A phenylalanine on a strand of the target lay against several side chains of the starting binder, with a helix and nearby loops filling out the site. The target was a LytTR family transcriptional regulator DNA-binding domain-containing protein from Paenibacillus polymyxa, and the binder was a nanobody. All structures and binding effects described here were computed, and none was measured.

Target sequence: MIEDDHEIFGTEVVEIGELARVGFFKVSDIFFVDIFKPKKNYEVPRFHTKQGIFTVTLTLSDVKEGLPSLTALDGGRLINLKNVDFIEETPYGPIVHFLDTDYTTQMAQRKLKYFRHLVKKEPKIRRNFKEI

Starting nanobody: QVQLVESGGGSAQPGGSLRLSCAVSGSISSNMLVGWFRQAPGKQRELVARINTFIGGINYADSVKGRFTISRDNGWNTVYLQSNSLKPEDSAVYYCNVLLQRPRDFRAVDYWGQGTQVTVSS

The predicted pose of the binder on its target:
């Protein structure tokens, strides 16, 4: 079983052919995983983490099976609920915000019902009627 | 299983060049790390150069930057290390390496070749 302090190696996401570092991140560092597809028929999981953005040598299916603590939002996106700050409703669909970062990811509207306790409503501008 | 066979080692004089080759076969991934490590007597094995087969990202040890170049053929059947401006300090056994992650638990799995000796005379 993979624990939150388990380290995963990855390759920094850069332009193809550029220098990139190999780094490590813990499972607890993960904000979300999506699909990186720089070319047709070329796709890998992309991990957005506190340590940066990395690819791994595995498929998204492998990631789902090996990291069951991540929650699927759709066929191409997994989130770490422990790092979610709130969900913002927008005209273009819900957006997931994460703790201590400006990273965001979209989620399917149909999934929102399972996460309504995380939805943050913007404060309405208060208009106090004064007696006129 | 991944099999790795190094070749191209030998003796060189200071300032000389050698090209190391690594034949890669077996169950490999389109997204893996392939590279070269070296180990001198009494020292720990150290990274020399590594490339990611999917994104093409390269990492060199500071000690070889500008002198060594990692490359490959189109099919990733052979990975090369062009070793120029050789120094006595480059003398070591050079190992080809493939690094993959095991699907179920993300454990790193290293595959190593048998090694090829590089000797730079003083």
């Amino acid at each position: 079983m993979i624990e939150d302090d388990h380290e995963i190696f990855g390759t920094e996401v850069v332009e193809i052919g550029e220098l990139a570092r190999v780094g490590f991140f813990k499972v607890s560092d993960i904000f979300f995983v999506d699909i990186f597809k720089p070319k047709k028929n070329y796709e890998v999981p992309r991990f957005h983490t506190k340590q940066g953005i990395f690819t791994v040598t595995l498929t998204l299916s492998d990631v789902k099976e090996g990291l069951p603590s991540l929650t699927a939002l759709d066929g191409g996106r997994l989130i770490n609920l422990k790092n979610v700050d709130f969900i913002e409703e927008t005209p273009y669909g819900p957006i997931v915000h994460f703790l201590d970062t400006d990273y965001t990811t979209q989620m399917a509207q149909r999934k929102l019902k399972y996460f309504r306790h995380l939805v943050k409503k913007e404060p309405k501008i208060r208009r106090n009627f004064k007696e006129i | 299983q991944v099999q790795l066979v190094e070749s191209g080692g030998g003796s060189a004089q200071p300032g000389g060049s050698l090209r190391l080759s690594c034949a890669v076969s077996g169950s490999i991934s389109s997204n893996m790390l392939v590279g070269w490590f070296r180990q001198a007597p009494g020292k720990q094995r150290e990274l020399v150069a590594r490339i990611n087969t999917f994104i093409g990202g390269i990492n060199y040890a500071d000690s070889v930057k500008g002198r060594f170049t990692i490359s490959r053929d189109n099919g990733w059947n052979t990975v090369y290390l062009q070793s120029n401006s050789l120094k006595p300090e480059d003398s070591a056994v050079y190992y080809c390496n493939v690094l993959l992650q095991r699907p179920r638990d993300f454990r790193a799995v290293d595959y190593w070749g048998q090694g090829t000796q590089v000797t730079v005379s003083s």

That phenylalanine was target F9. Numbering runs sequentially along each chain, without an antibody scheme, and substitutions always belong to the binder.

The first step paired L33R in CDR1 with I58V in CDR2. L33 had rested on target F9 and V22, while I58 only grazed target L19 and A20. The predicted binding outlook was strongly negative. No reliable pose emerged. A charge against that hydrophobic patch was a plausible cause, though the substitutions were not tested separately.

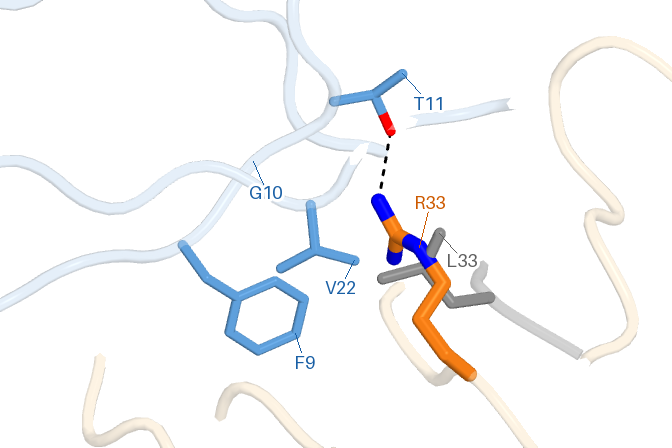
L33R beside target F9, G10, T11 and V22, with the old side chain gray, the new one orange and the target's residues blue. The close-ups each come from a single predicted structure, whose polar contacts are dashed; the description keeps to bonds found in a majority of the models.

Next came N52S in CDR2 and L99I in CDR3. N52 had touched and hydrogen-bonded to target T11, and L99 had lain against target F9. Under this pair, predicted affinity hardly moved. S52 kept the hydrogen bond and I99 kept the F9 contact, so the conservative replacements apparently did similar jobs, although the pose shifted. Neither was retained.

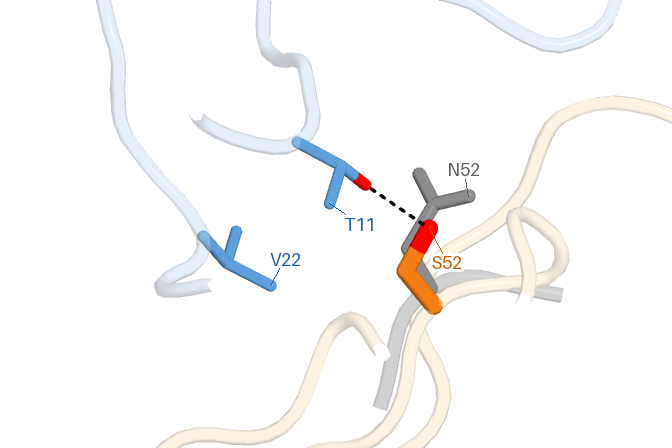
N52S near target T11 and V22, with the old binder laid onto the new pose.

I58T replaced the isoleucine that skimmed target L19 and A20. The complex was predicted to form more readily, and this design became the running best. T58 made a backbone-to-backbone hydrogen bond with target A20. Since that bond involved no side chain, threonine may have helped indirectly, by letting the loop settle against the target.

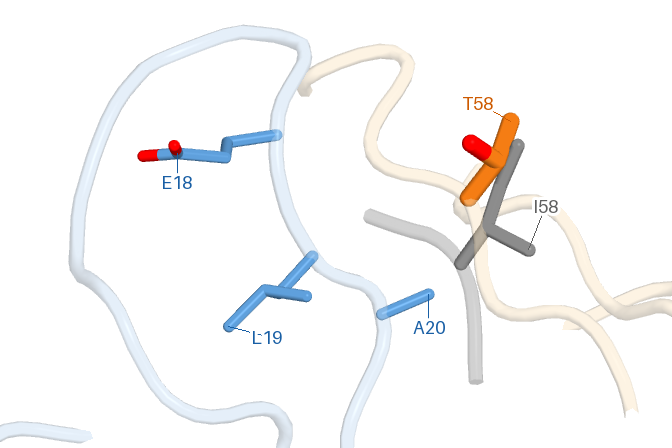
I58T beside target E18, L19 and A20.

P103L altered a CDR3 proline that lay against target L58 and D62. Its computed outlook was neutral. The pose shifted, but leucine reached the same residues, suggesting that the proline ring was not essential. The running best stood.

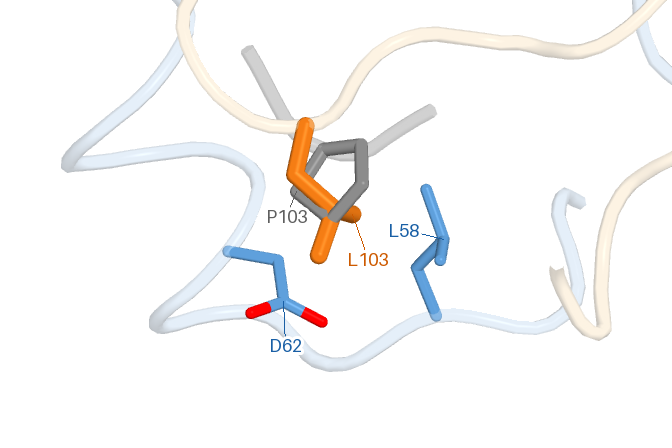
P103L beside target L58 and D62.

N52H arrived together with A108L in CDR3. N52 had been touching target T11, and A108 target F9. Predicted affinity moved sharply upward, and both substitutions joined the running best. In a shifted pose, H52 met target F9 and T57, and L108 met target E7 and F9. Binder N31 also reached F9, and binder S30 hydrogen-bonded to target T57. Similar CDR1 contacts had appeared in the neutral steps, so fuller coverage of F9 by the larger side chains was a likelier explanation, though neither could take sole credit.

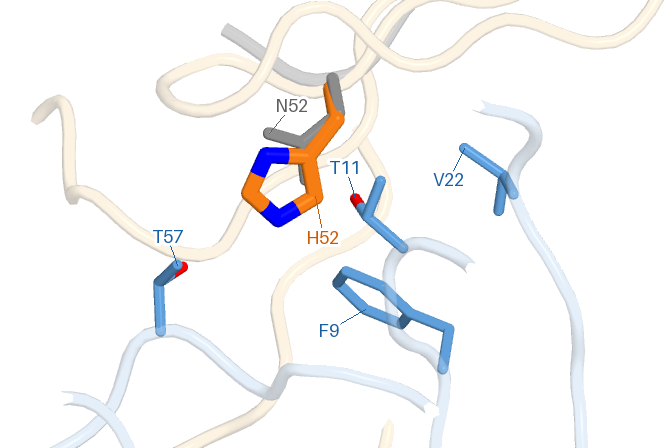
N52H among target F9, T11, V22 and T57, with the old binder laid onto the new pose.

L33M was then combined with G57L in CDR2. L33 now sat against target F9, V22 and F24, while G57 barely reached target T11, A20, R21 and V22. The complex was expected to form about as readily, and the running best was unchanged. M33 kept F9 and V22, and the new leucine leaned on A20 and R21. Hydrogen bonds from binder T58 and N59 to the target backbone disappeared, perhaps offsetting the added packing.

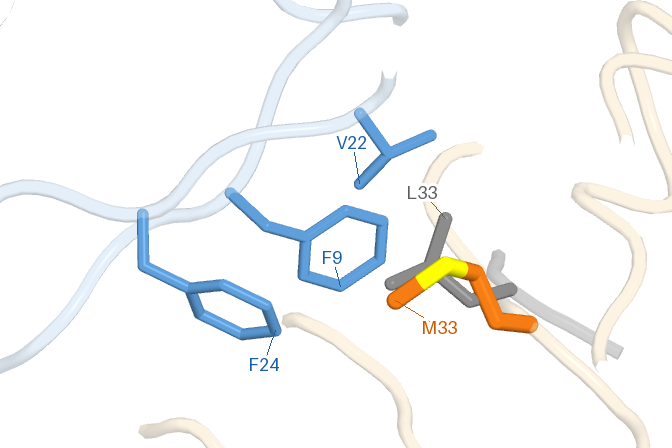
L33M beside target F9, V22 and F24.

L33D and G57E put acids at the same positions, replacing the leucine on target F9, V22 and F24 and the glycine near target A20 and R21. The modelled outlook was strongly negative. The pair gave no dependable pose. Burying a carboxylate among hydrophobic groups costs it its surrounding water, which made D33 a suspect, but E57 may have contributed.

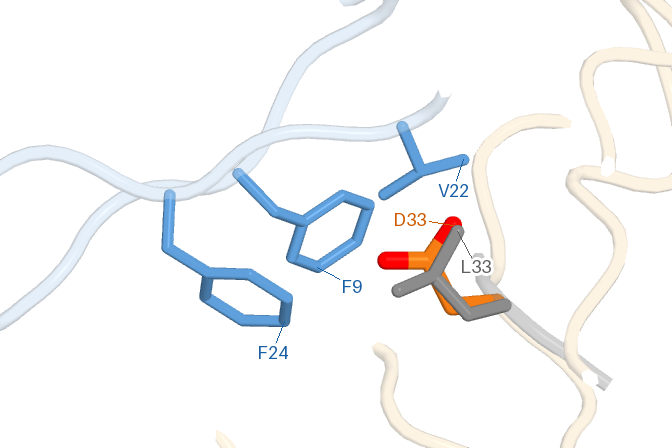
L33D near target F9, V22 and F24, with the variant laid onto the earlier design's pose.

T58R changed a residue whose backbone hydrogen-bonded to that of target A20 and V22. Predicted affinity stayed about level, and threonine remained. R58 preserved the A20 bond, as might be expected of a contact made through the main chain.

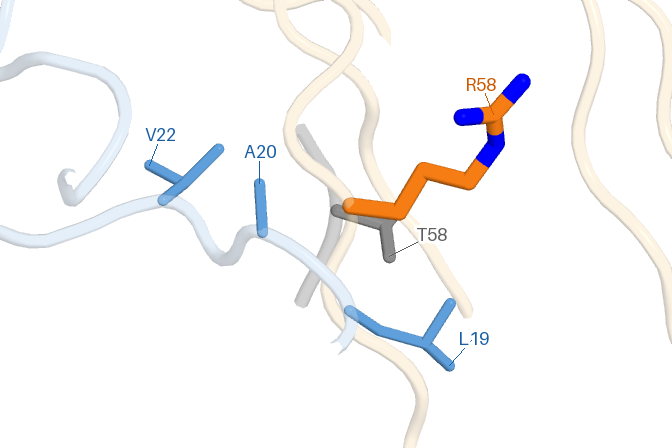
T58R beside target L19, A20 and V22.

D105F replaced a CDR3 aspartate that only brushed target H6 and G66. With it, the complex was predicted to form far less readily. F105 reached target M1 and I2 and made a backbone hydrogen bond to H6, but the pose shifted. Binder S30 lost its bonds to target T57, and binder N31 left F9. Contacts at the rim seemed to have come at the expense of the centre.

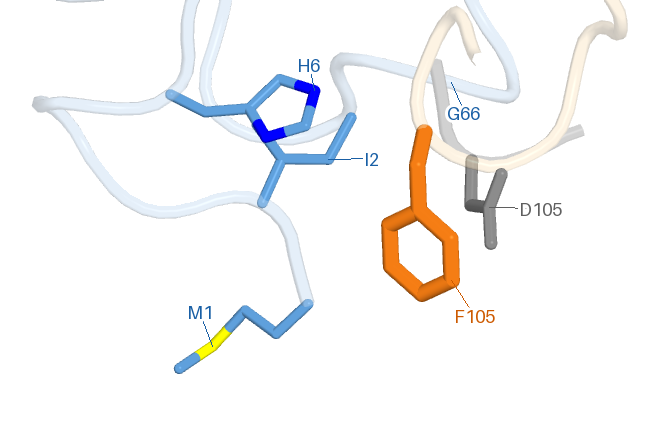
D105F among target M1, I2, H6 and G66.

The next step joined G57T with F106Y in CDR3. G57 lay loosely near target A20 and R21. F106 nestled among target I8, L58, D62, V63, G66 and L67, with its backbone bonded to target H6. The predicted outlook was strongly negative. No trustworthy pose was found. The tyrosine hydroxyl may have fitted poorly in that largely hydrophobic pocket, although the threonine could not be excluded as a cause.

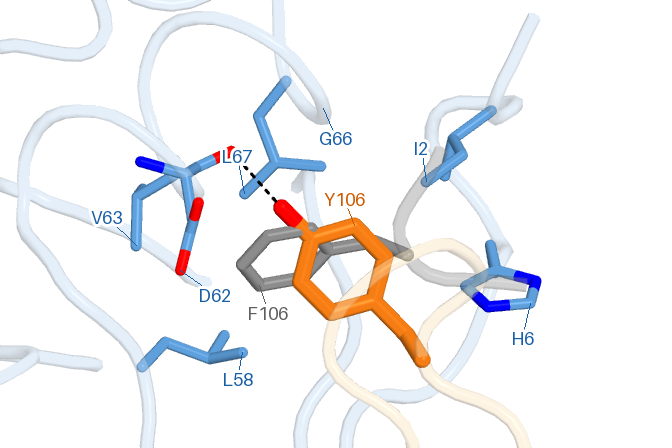
F106Y among target I2, H6, L58, D62, V63, G66 and L67.

S30R in CDR1 was paired with T58I. S30 had hydrogen-bonded to target T57, and T58 to the backbone of target A20 and V22. Computed affinity changed little, and neither substitution was kept. R30 still bonded to T57 through its backbone, as I58 did to A20. In this setting the A20 bond did not require threonine, leaving the earlier gain from I58T only partly explained.

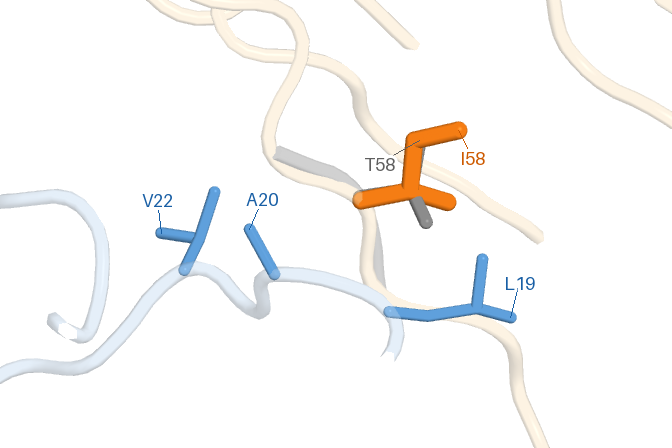
T58I beside target L19, A20 and V22.

G57V, on its own, gave a side chain to the glycine skirting target T11, A20, R21 and V22. The complex was predicted to form about as readily, so glycine stayed. Valine touched A20 and R21 while binder T58 and N59 lost hydrogen bonds, echoing the trade seen with leucine. Tolerance of valine, which resembles threonine in shape, cast more suspicion on F106Y in the G57T pair.

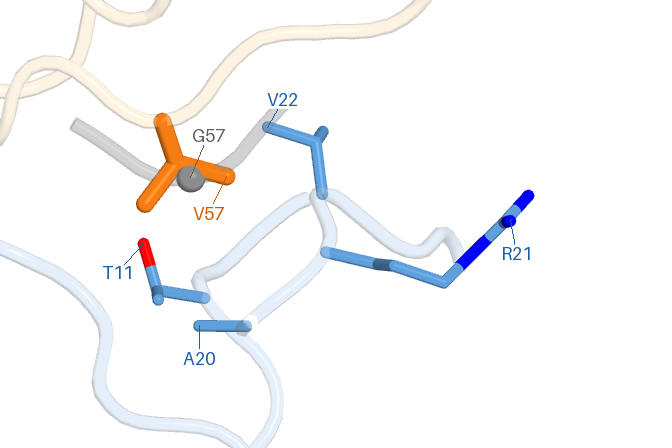
G57V beside target T11, A20, R21 and V22.

N31Y in CDR1 came with F54L in CDR2. N31 had touched target F9, T57 and L58 and hydrogen-bonded to T57, whereas F54 scarcely met target Y42. The computed outlook was strongly negative. In a shifted pose, L54 gained target P38, Y42, V44 and T55, but Y31 hardly reached T57, and binder L33 left F9. The bulky tyrosine may have dislodged CDR1, though the pairing left that uncertain.

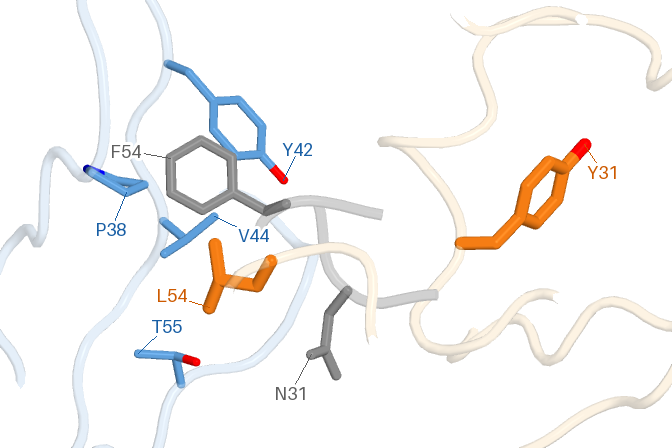
F54L and N31Y with target P38, Y42, V44 and T55, the old binder laid onto the new pose.

L108N replaced the leucine lying on target E7 and F9. Predicted affinity was essentially unmoved, and leucine was retained. N108 exchanged that packing for a hydrogen bond to the E7 backbone. Either the bond compensated, or H52 had supplied much of the earlier joint gain.

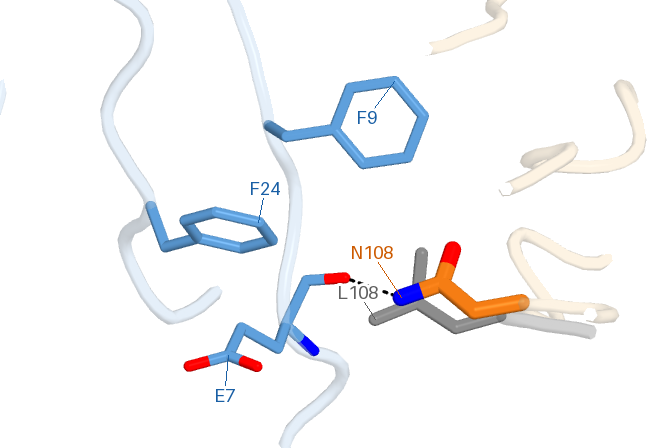
L108N beside target E7, F9 and F24.

L33Y and P103M changed the leucine on target F9, V22 and F24 and the proline on target L58 and D62. The complex was expected to form much less readily. The pose moved, with Y33 keeping F9 and bonding to target T11 but losing V22 and F24. M103 touched target D62 and E65, and binder S30 lost its bonds to target T57. Since position 103 had accepted leucine, an oversized ring at 33 was the likelier cause.

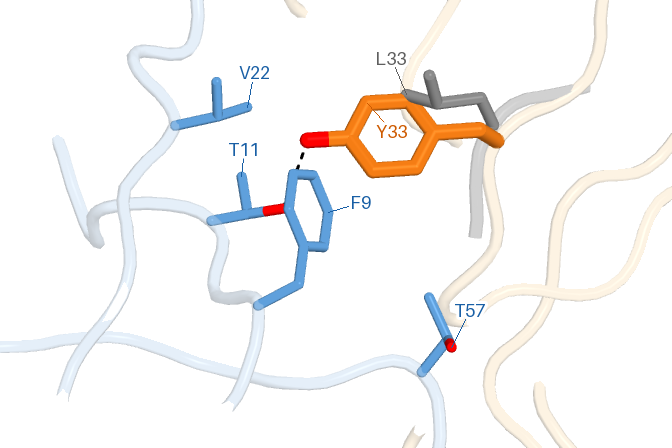
L33Y among target F9, T11, V22 and T57, with the old binder laid onto the new pose.

S30R was also tried with P103Q, replacing the serine bonded to target T57 and the proline against target L58 and D62. The predicted outlook was neutral, and the running best stood. R30 kept its backbone bond, and Q103 kept proline's partners while adding a hydrogen bond to D62. That bond brought no clear benefit, perhaps because water competed for it or because binder T58 lost its bond to target A20.

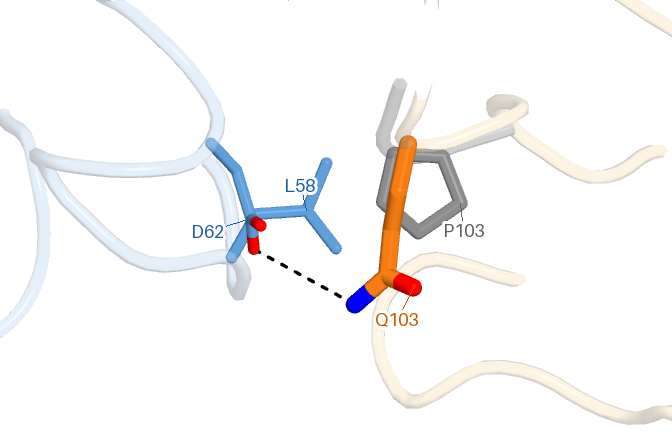
P103Q beside target L58 and D62.

The best design overall carried N52H, I58T and A108L, and was predicted to bind far better than the start, with a confidently modelled interface.

Final nanobody: QVQLVESGGGSAQPGGSLRLSCAVSGSISSNMLVGWFRQAPGKQRELVARIHTFIGGTNYADSVKGRFTISRDNGWNTVYLQSNSLKPEDSAVYYCNVLLQRPRDFRLVDYWGQGTQVTVSS

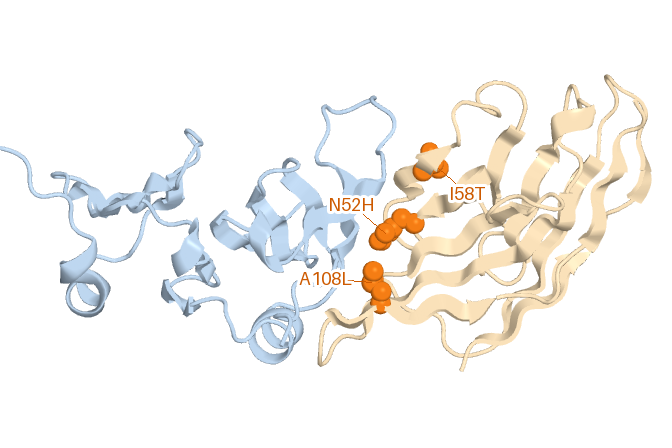
The whole final complex, with the target pale blue, the binder pale orange and side chains that differ from the start as orange spheres.

Taken together, the predictions favored a binder that surrounded target F9, here with N31, L33, H52, L99, Q101 and L108. They favored a medium-sized hydrophobic side chain at binder 33, leucine or methionine, facing target F9 and V22. They also favored histidine at 52, alongside leucine or asparagine at 108, and keeping phenylalanine at 106 against target I8, V63 and L67. A small polar residue at binder 31 and the backbone at 30 held target T57, while binder 58 and 59 bonded to the backbone of target A20 and V22. Binder R104 and R107 formed salt bridges with target E65 and D4, though their value went untested.

Binder positions 30, 58 and 103 accepted varied side chains, and 57 accepted valine or leucine without predicted gain. The clearest thing to avoid was phenylalanine at 105. Charge or tyrosine at 33, and tyrosine at 31 or 106, also looked unfavorable, though each was tested only in a pair. The predictions did not favor new contacts at the rim when they loosened the hold on target F9 and T57.